Substitutions in an antibody Fv directed at a PRC-barrel domain-containing protein

Target sequence: MSDNIWGYQETSGHAAGADLIGYKVEATDGHIGKVDKHSDEVDSAYLVVDTGVWIFGKHVLLPAGTVQSIDADEQKIFVNLTKEQIKESPEFDKDKHVGDTGYHQQVGEYYNRNRSA

Starting Fv: VH: EVQLQESGPSLVKPSQTLSLTCSVTGDSVTSDIYSWIRKFPGNKLEYMGYIFWDGSIYYHPSLKSRISITRDTSKNQYYLQLNSVTTEDTATYYCARDYEEYWGQGTSVTVSS VL: DIVLTQSPATLSVTPGDSVSLSCRASQSVGGFIHWYQQKSHESPRLLIKYDDELNSGIPSRFSGSGSGTDFTLSINSVETEDFGMYFCQQSKYYPQTFGGGTKLEIK

Co-folded model of the target and the binder:
Amino acid sequence: MSDNIWGYQETSGHAAGADLIGYKVEATDGHIGKVDKHSDEVDSAYLVVDTGVWIFGKHVLLPAGTVQSIDADEQKIFVNLTKEQIKESPEFDKDKHVGDTGYHQQVGEYYNRNRSA
Amino acid sequence: EVQLQESGPSLVKPSQTLSLTCSVTGDSVTSDIYSWIRKFPGNKLEYMGYIFWDGSIYYHPSLKSRISITRDTSKNQYYLQLNSVTTEDTATYYCARDYEEYWGQGTSVTVSS
Amino acid sequence: DIVLTQSPATLSVTPGDSVSLSCRASQSVGGFIHWYQQKSHESPRLLIKYDDELNSGIPSRFSGSGSGTDFTLSINSVETEDFGMYFCQQSKYYPQTFGGGTKLEIK
């Protein structure tokens, strides 16, 4: 397949230039948090999600390719992942890993293996 | 449907250990975050602690020295132990599932001589 | 700990009135505020989750709003079954905390 996990799927409804900060993020099995930051860089698009208390007060990074759909009216983002798949992902340090090529490769490989069909 | 049911004594003497059981039906105790919450006289609610699906545990800092939360996955139950209780621990105790709205019916515990 | 301050402590209304209950947080908790109703001798009932999402099975006369540190539960046209205690709760920071509650009572 030609899909890049670091790019939004055409079916996601992502609009270029959209401000996604504050959108609620939903896994297939429940709420995971809200968007704290995001990047729309070509071949490197992602969300940084504030999970509140859910993952021990940590943030997670989700590649844009994991986004199934975006509902701008409800300000919600649906990802094609379970909460367990997200919890098991390579640990994200928001102060060190944003822009870190090594981390991006590691997390990209993880989600390429483990995303829900 | 998911059901949670608290069980245990309604009266505990000061300095003893309060032990409560939460029995879970309709879901696995390992599928989500399960918690203990208490409501004091005067309507103050307090999260006491949580057990996560992977067995990780968080305790409220004010209770950390005397609280224990455990589970038995084969019985689909999780437990609260609160050591060295005082009359200030008199409350209604609830078990709850945090990411979907579900609470047990609550069990009233009085700490008194 | 995050302190949630609910006001007023007691709100006396007649059925049919529309009301707003306030919850103010000591730090920003936007995205992570939940609202519960608790009637006498009952368990808390989740009404609104994540600031403004109506929980399944909850009547549409309930709504949530707010952001940052200031949040509101609104009830349009209060019904007799709505009287009881209302609590806000935050799930952004450990420990999770509840507000002190607002008692909604018949005038």

The site on the PRC-barrel domain-containing protein centred on a largely hydrophobic loop, Thr51 to Gly57, bordered by strand residues Lys24, Glu26, His31, Lys34, Asp50 and Lys76 and by helical Lys87. All structures and binding effects described here were computed, not measured. Antibody residues are marked VH or VL and numbered sequentially along each chain; unmarked residues belong to the target. The parent sequence means the best design at each stage.

1. Glycine was put in place of VH Asp54, tryptophan in place of VH Tyr99 and glutamate in place of VL Asp52. Only VL Asp52 had a steady contact, a salt bridge to Lys24. Computed binding went down sharply. No reliable pose emerged to explain why.

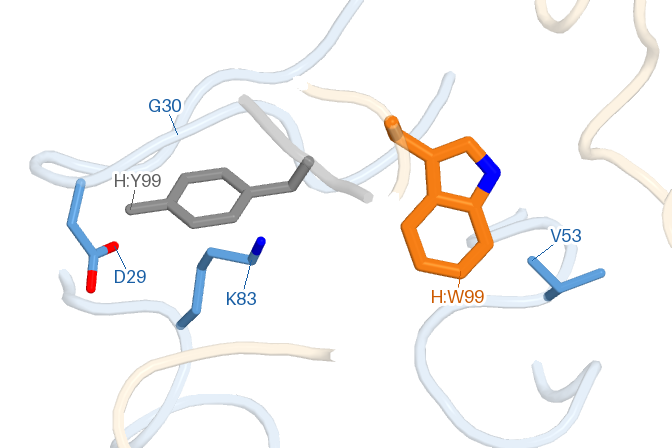
Tryptophan (orange) in place of VH Tyr99 (gray), overlaid on the parent pose near target Asp29, Gly30, Val53 and Lys83 (blue). These views use one predicted model apiece and draw its polar contacts as dashes; some don't hold up in repeat predictions, and the text doesn't count them.

2. This variant had tryptophan in place of VH Phe52, which lay against Phe56, and phenylalanine in place of VL Asp52, the partner of Lys24. The pair was predicted to be very damaging. The complex could not be modelled confidently; crowding or the missing charge may have contributed.

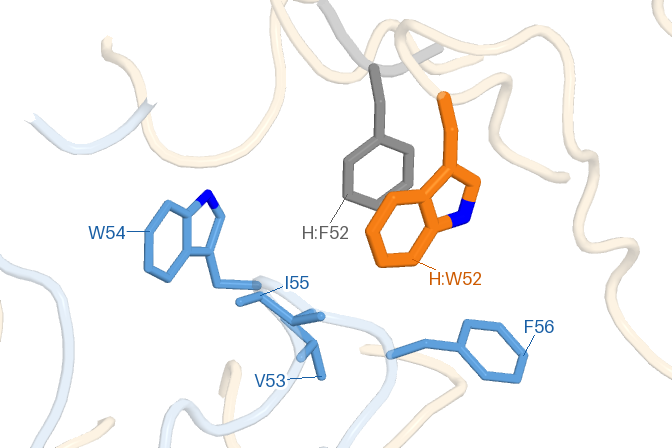
Tryptophan in place of VH Phe52, beside target Val53 to Phe56.

3. Tyrosine was introduced in place of VH Phe52 and lysine in place of VH Ser56, both neighbours of Phe56. These substitutions were predicted to strengthen binding and entered the parent sequence. Both new residues still met Phe56, and the tyrosine hydrogen-bonded to the Val53 backbone. Its hydroxyl plausibly anchored the loop without sacrificing ring packing, although the lysine may also have helped.

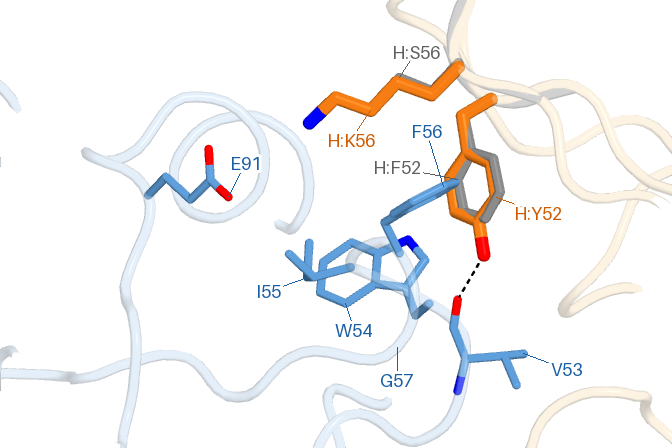
Tyrosine and lysine in place of VH Phe52 and VH Ser56, near target Val53 to Gly57 and Glu91.

4. Valine stood in place of VH Trp53, which contacted Trp54, Ile55 and Lys87, and methionine in place of VL Lys92, which paired with Asp50. The variant was expected to be a much weaker binder. Valine made no steady contact, methionine rested against Lys34, and neighbouring interactions disappeared, including the VH Ser31 backbone hydrogen bond to Lys87. Losing both a broad ring and a salt bridge probably loosened the interface.

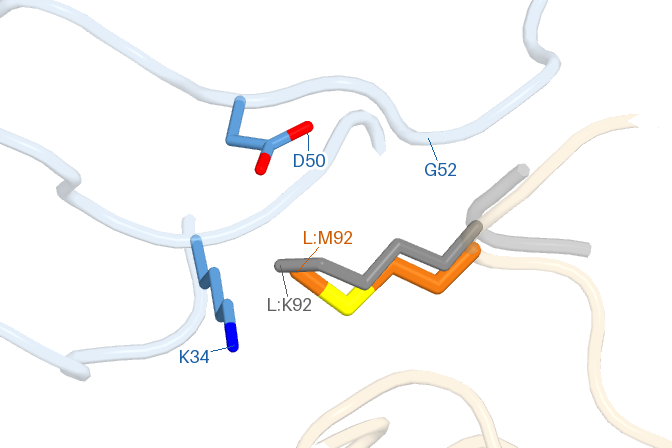
Methionine in place of VL Lys92, with target Lys34, Asp50 and Gly52.

5. Tyrosines were put in place of VH Ile57, which grazed Phe56, and VL Gln96, which sat against Val53. The combination was predicted to be highly harmful. Both contacts persisted much as before, leaving the decline unexplained.

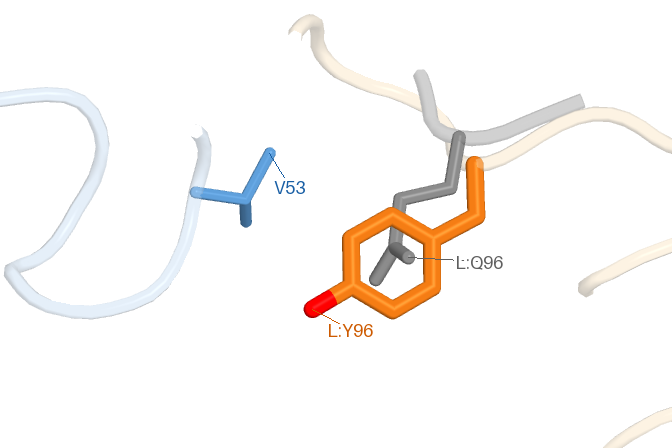
Tyrosine in place of VL Gln96, beside target Val53.

6. The substitutions were asparagine in place of VH Tyr52, phenylalanine in place of VH Ile57 and tryptophan in place of VL Lys92. The old residues had respectively held Val53 and Phe56, brushed Phe56, and paired with Asp50. Computed binding went far down. No dependable pose was obtained, but removing an aromatic anchor and a charge partner together was a plausible cause.

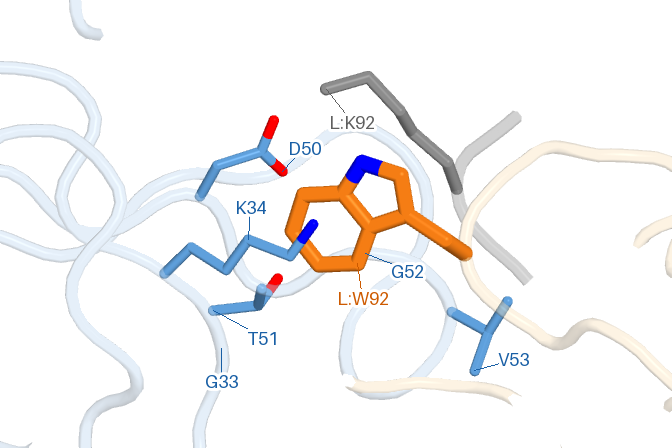
Tryptophan in place of VL Lys92, near target Lys34 and Asp50 to Val53.

7. This variant carried asparagine in place of VH Trp53, which lay against Trp54, Ile55 and Lys87, and valine in place of VL Tyr93, which skimmed Val53. It was expected to be a weaker binder. Valine kept the marginal contact, while asparagine hydrogen-bonded to Lys87, apparently a poor exchange for the indole's packing.

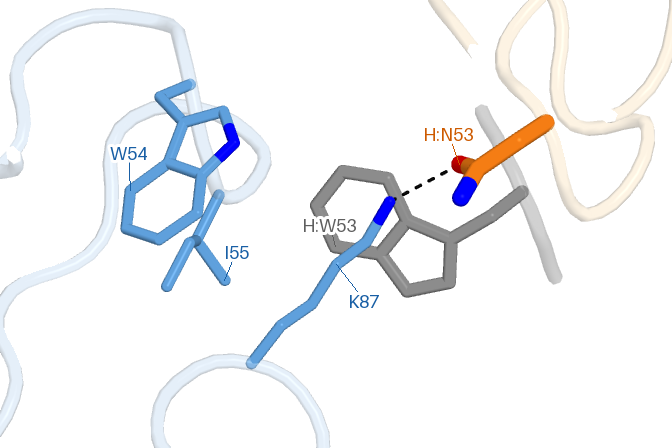
Asparagine in place of VH Trp53, with target Trp54, Ile55 and Lys87.

8. Proline was introduced in place of VH Tyr99 and phenylalanine in place of VL Tyr94. The VH tyrosine had packed against Trp54 and hydrogen-bonded to its backbone; the VL tyrosine had covered Val53, Phe56 and Gly57, bonding to the Val53 and Gly57 backbones. The pair was predicted to be advantageous and was carried forward. Phenylalanine kept the packing without the hydrogen bonds, and proline made no steady contact, so the contacts did not account for the gain.

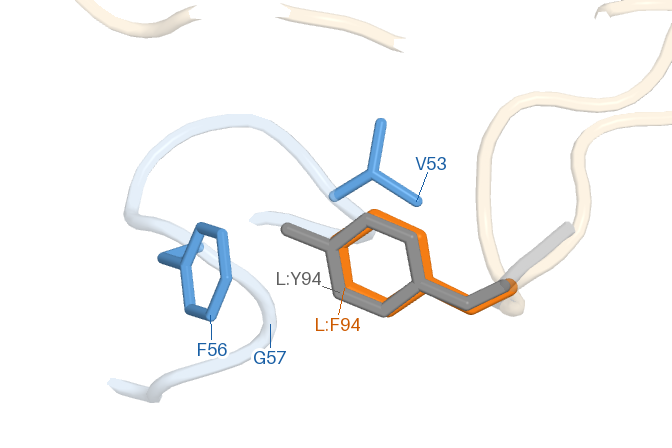
Phenylalanine in place of VL Tyr94, with target Val53, Phe56 and Gly57.

9. Phenylalanine stood in place of VH Tyr52, asparagine in place of VH Lys56 and arginine in place of VL Gln96. Both VH residues had touched Phe56, and the tyrosine and glutamine had engaged Val53. The set was predicted to weaken binding greatly. Packing survived, but the hydrogen bond to Val53 did not. That loss, or a bulky cation beside the hydrophobic loop, may have been responsible.

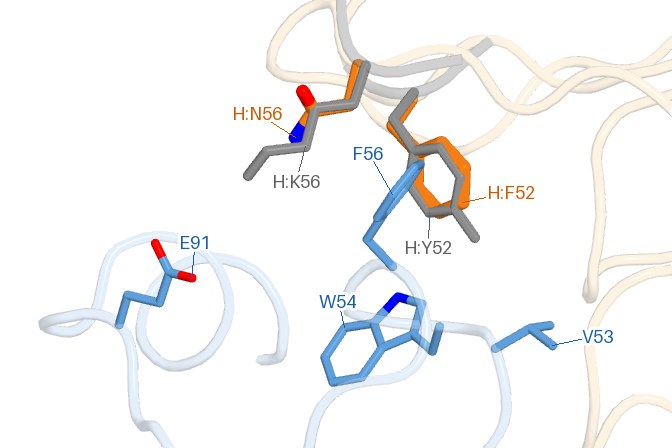
Phenylalanine and asparagine in place of VH Tyr52 and VH Lys56, near target Val53, Trp54, Phe56 and Glu91.

10. The variant combined phenylalanine in place of VH Tyr52, tyrosine in place of VH Trp53 and leucine in place of VL Phe94. Between them, the old rings had covered Val53 to Gly57 and Lys87. Computed binding went down. The new residues retained only Phe56, Lys87 and Val53, respectively, suggesting that smaller side chains enclosed the loop less well.

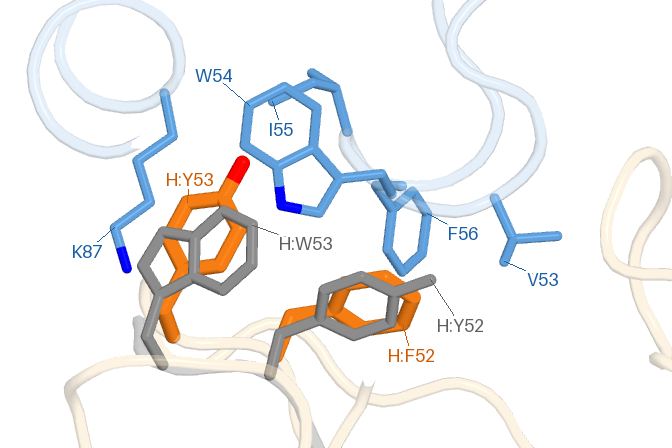
Phenylalanine and tyrosine in place of VH Tyr52 and VH Trp53, beside target Val53 to Phe56 and Lys87.

11. Glutamate was put in place of VH Tyr58, which met Phe56; histidine in place of VL Gly31, which grazed Lys24 and His31; and isoleucine in place of VL Phe32, which spanned Gly33, Lys34 and Asp50 to Gly52. Together they were predicted to be severely damaging. The pose was uncertain, perhaps because two flat packing surfaces had been removed.

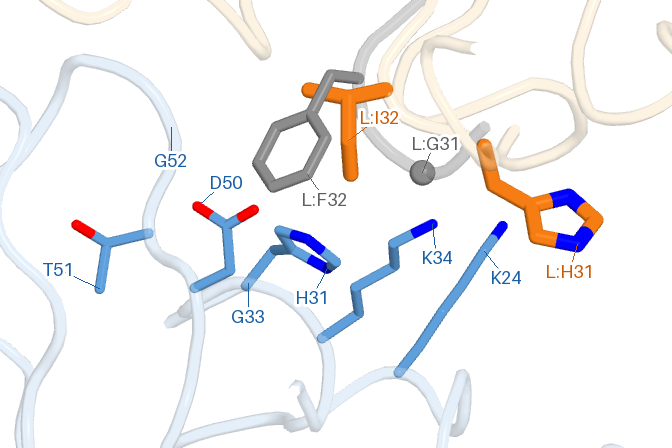
Histidine and isoleucine in place of VL Gly31 and VL Phe32, overlaid on the parent pose near target Lys24, His31, Lys34 and Asp50.

12. Lysine stood in place of VH Tyr58, which contacted Phe56, and phenylalanine in place of VL Tyr50, which lay against His31 and hydrogen-bonded to Lys24 through its own backbone. The pair was predicted to be harmful. Those contacts remained, but VL Phe94 lost its hold on Val53, Phe56 and Gly57, suggesting an indirect disturbance of loop packing.

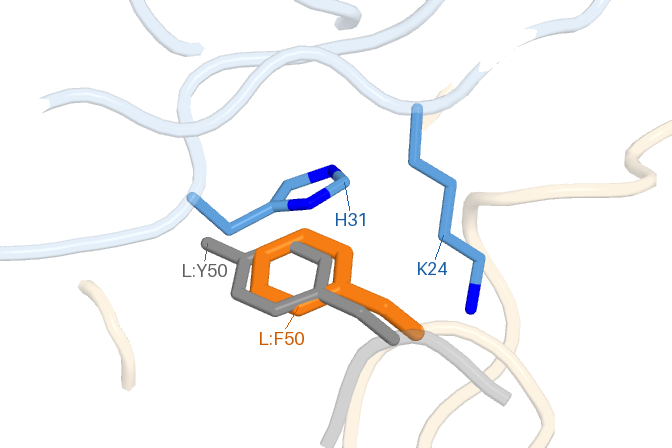
Phenylalanine in place of VL Tyr50, with target Lys24 and His31.

13. Aspartate was introduced in place of VL Glu53, which sat near the similarly charged Glu26, and histidine in place of VL Tyr93, which brushed Val53. The substitutions were predicted to be tolerated, with binding about unchanged, and were not kept. Histidine remained peripheral. Aspartate formed salt bridges with Lys24 and Lys76 but stayed near Glu26, and the new pairing brought no evident net benefit.

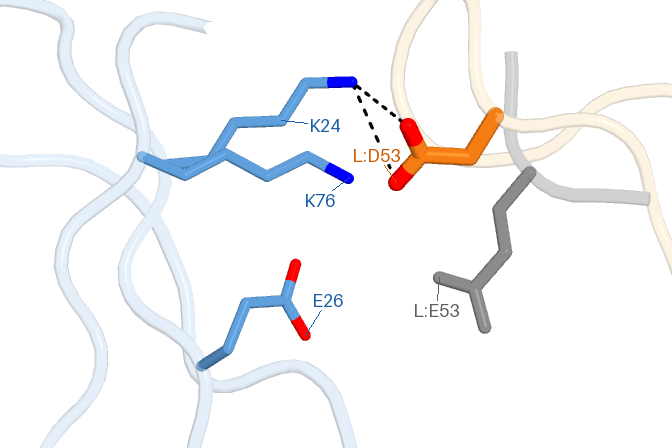
Aspartate in place of VL Glu53, with target Lys24, Glu26 and Lys76.

14. This variant had glutamine in place of VH Trp53, lysine in place of VH Tyr58 and glutamate in place of VL Asp51. The tryptophan had contacted Trp54, Ile55 and Lys87, the tyrosine had met Phe56, and the aspartate had paired with Lys24. Computed binding went down steeply. Lysine still reached Phe56, but glutamine only grazed Trp54 and Lys87, and glutamate merely brushed Lys34. Backbone hydrogen bonds from VH Ser31 and VL Gly30 also vanished. These losses seemingly outweighed a salt bridge gained between VL Glu53 and Lys76.

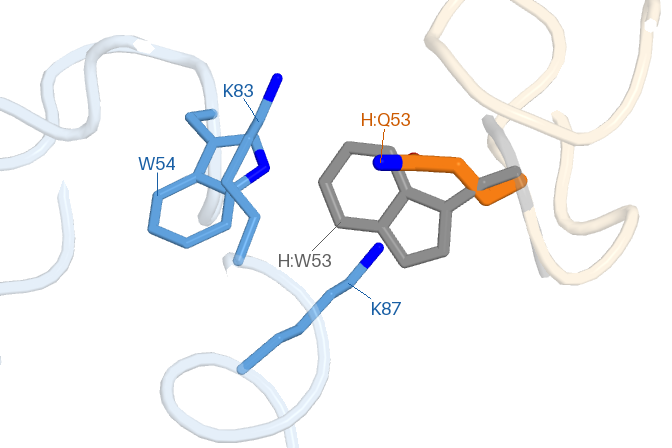
Glutamine in place of VH Trp53, near target Trp54, Lys83 and Lys87.

15. Glutamates were put in place of VH Asp32, VH Asp98 and VL Gln96. The aspartates had lightly touched Lys87 and Trp54, respectively, and the glutamine had rested on Val53. The set was predicted to be helpful and was retained. VH Glu32 formed salt bridges with Lys83 and Lys87 and a hydrogen bond to Trp54. VH Glu98 grazed Val53, VL Glu96 packed against it, and VL Glu53 paired with Lys76. The longer reach of VH Glu32 was a likely contributor, though it was not tested alone.

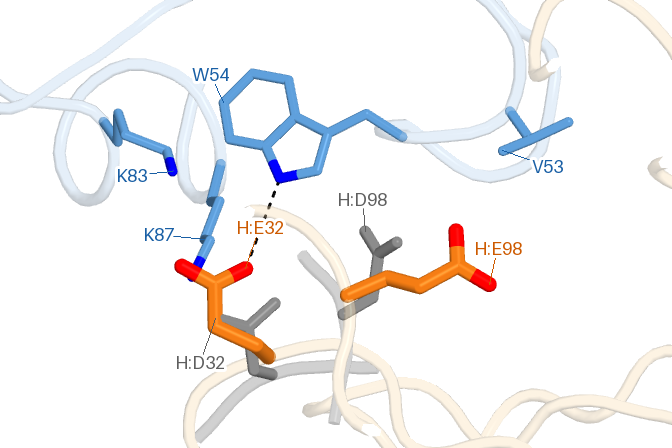
Glutamates in place of VH Asp32 and VH Asp98, with target Val53, Trp54, Lys83 and Lys87.

The best design combined the substitutions of variants 3, 8 and 15 and was expected to be a far stronger binder than the starting Fv, with a confidently modelled interface.

Final Fv: VH: EVQLQESGPSLVKPSQTLSLTCSVTGDSVTSEIYSWIRKFPGNKLEYMGYIYWDGKIYYHPSLKSRISITRDTSKNQYYLQLNSVTTEDTATYYCAREPEEYWGQGTSVTVSS VL: DIVLTQSPATLSVTPGDSVSLSCRASQSVGGFIHWYQQKSHESPRLLIKYDDELNSGIPSRFSGSGSGTDFTLSINSVETEDFGMYFCQQSKYFPETFGGGTKLEIK

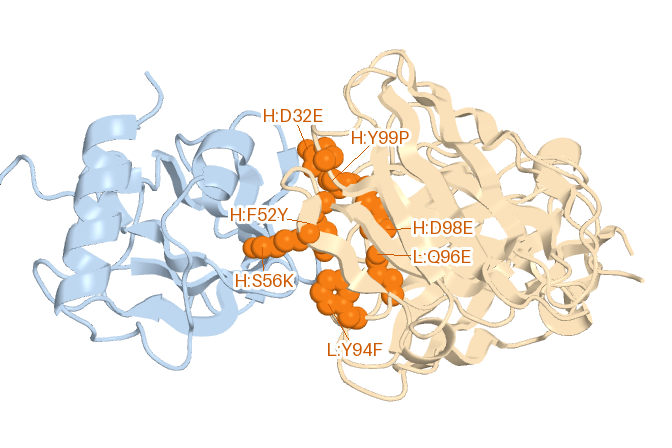
The final complex, with the target pale blue, the Fv pale orange and side chains differing from the start as orange spheres.

Overall, the predictions favored an aromatic enclosure for the target's hydrophobic loop: VH Trp53 against Trp54 and Ile55, VH Tyr52 and VH Tyr58 against Phe56, VL Phe94 over Val53, Phe56 and Gly57, and VL Phe32 across Asp50 to Gly52. A hydroxyl reaching the target backbone appeared useful at VH position 52 but dispensable at VL position 94. Around this core, the favored design offered complementary charges: VH Glu32 for Lys83 and Lys87, VL Asp52 and VL Glu53 for the Lys24 and Lys76 patch, and VL Lys92 for Asp50.

The predictions disfavored variants that shrank VH Trp53, put a charge in place of VH Tyr58, replaced VL Asp52 or VL Lys92, or placed tyrosine or arginine at VL position 96, where glutamate was accommodated. Because every variant carried several substitutions, these preferences for individual positions remained inferences.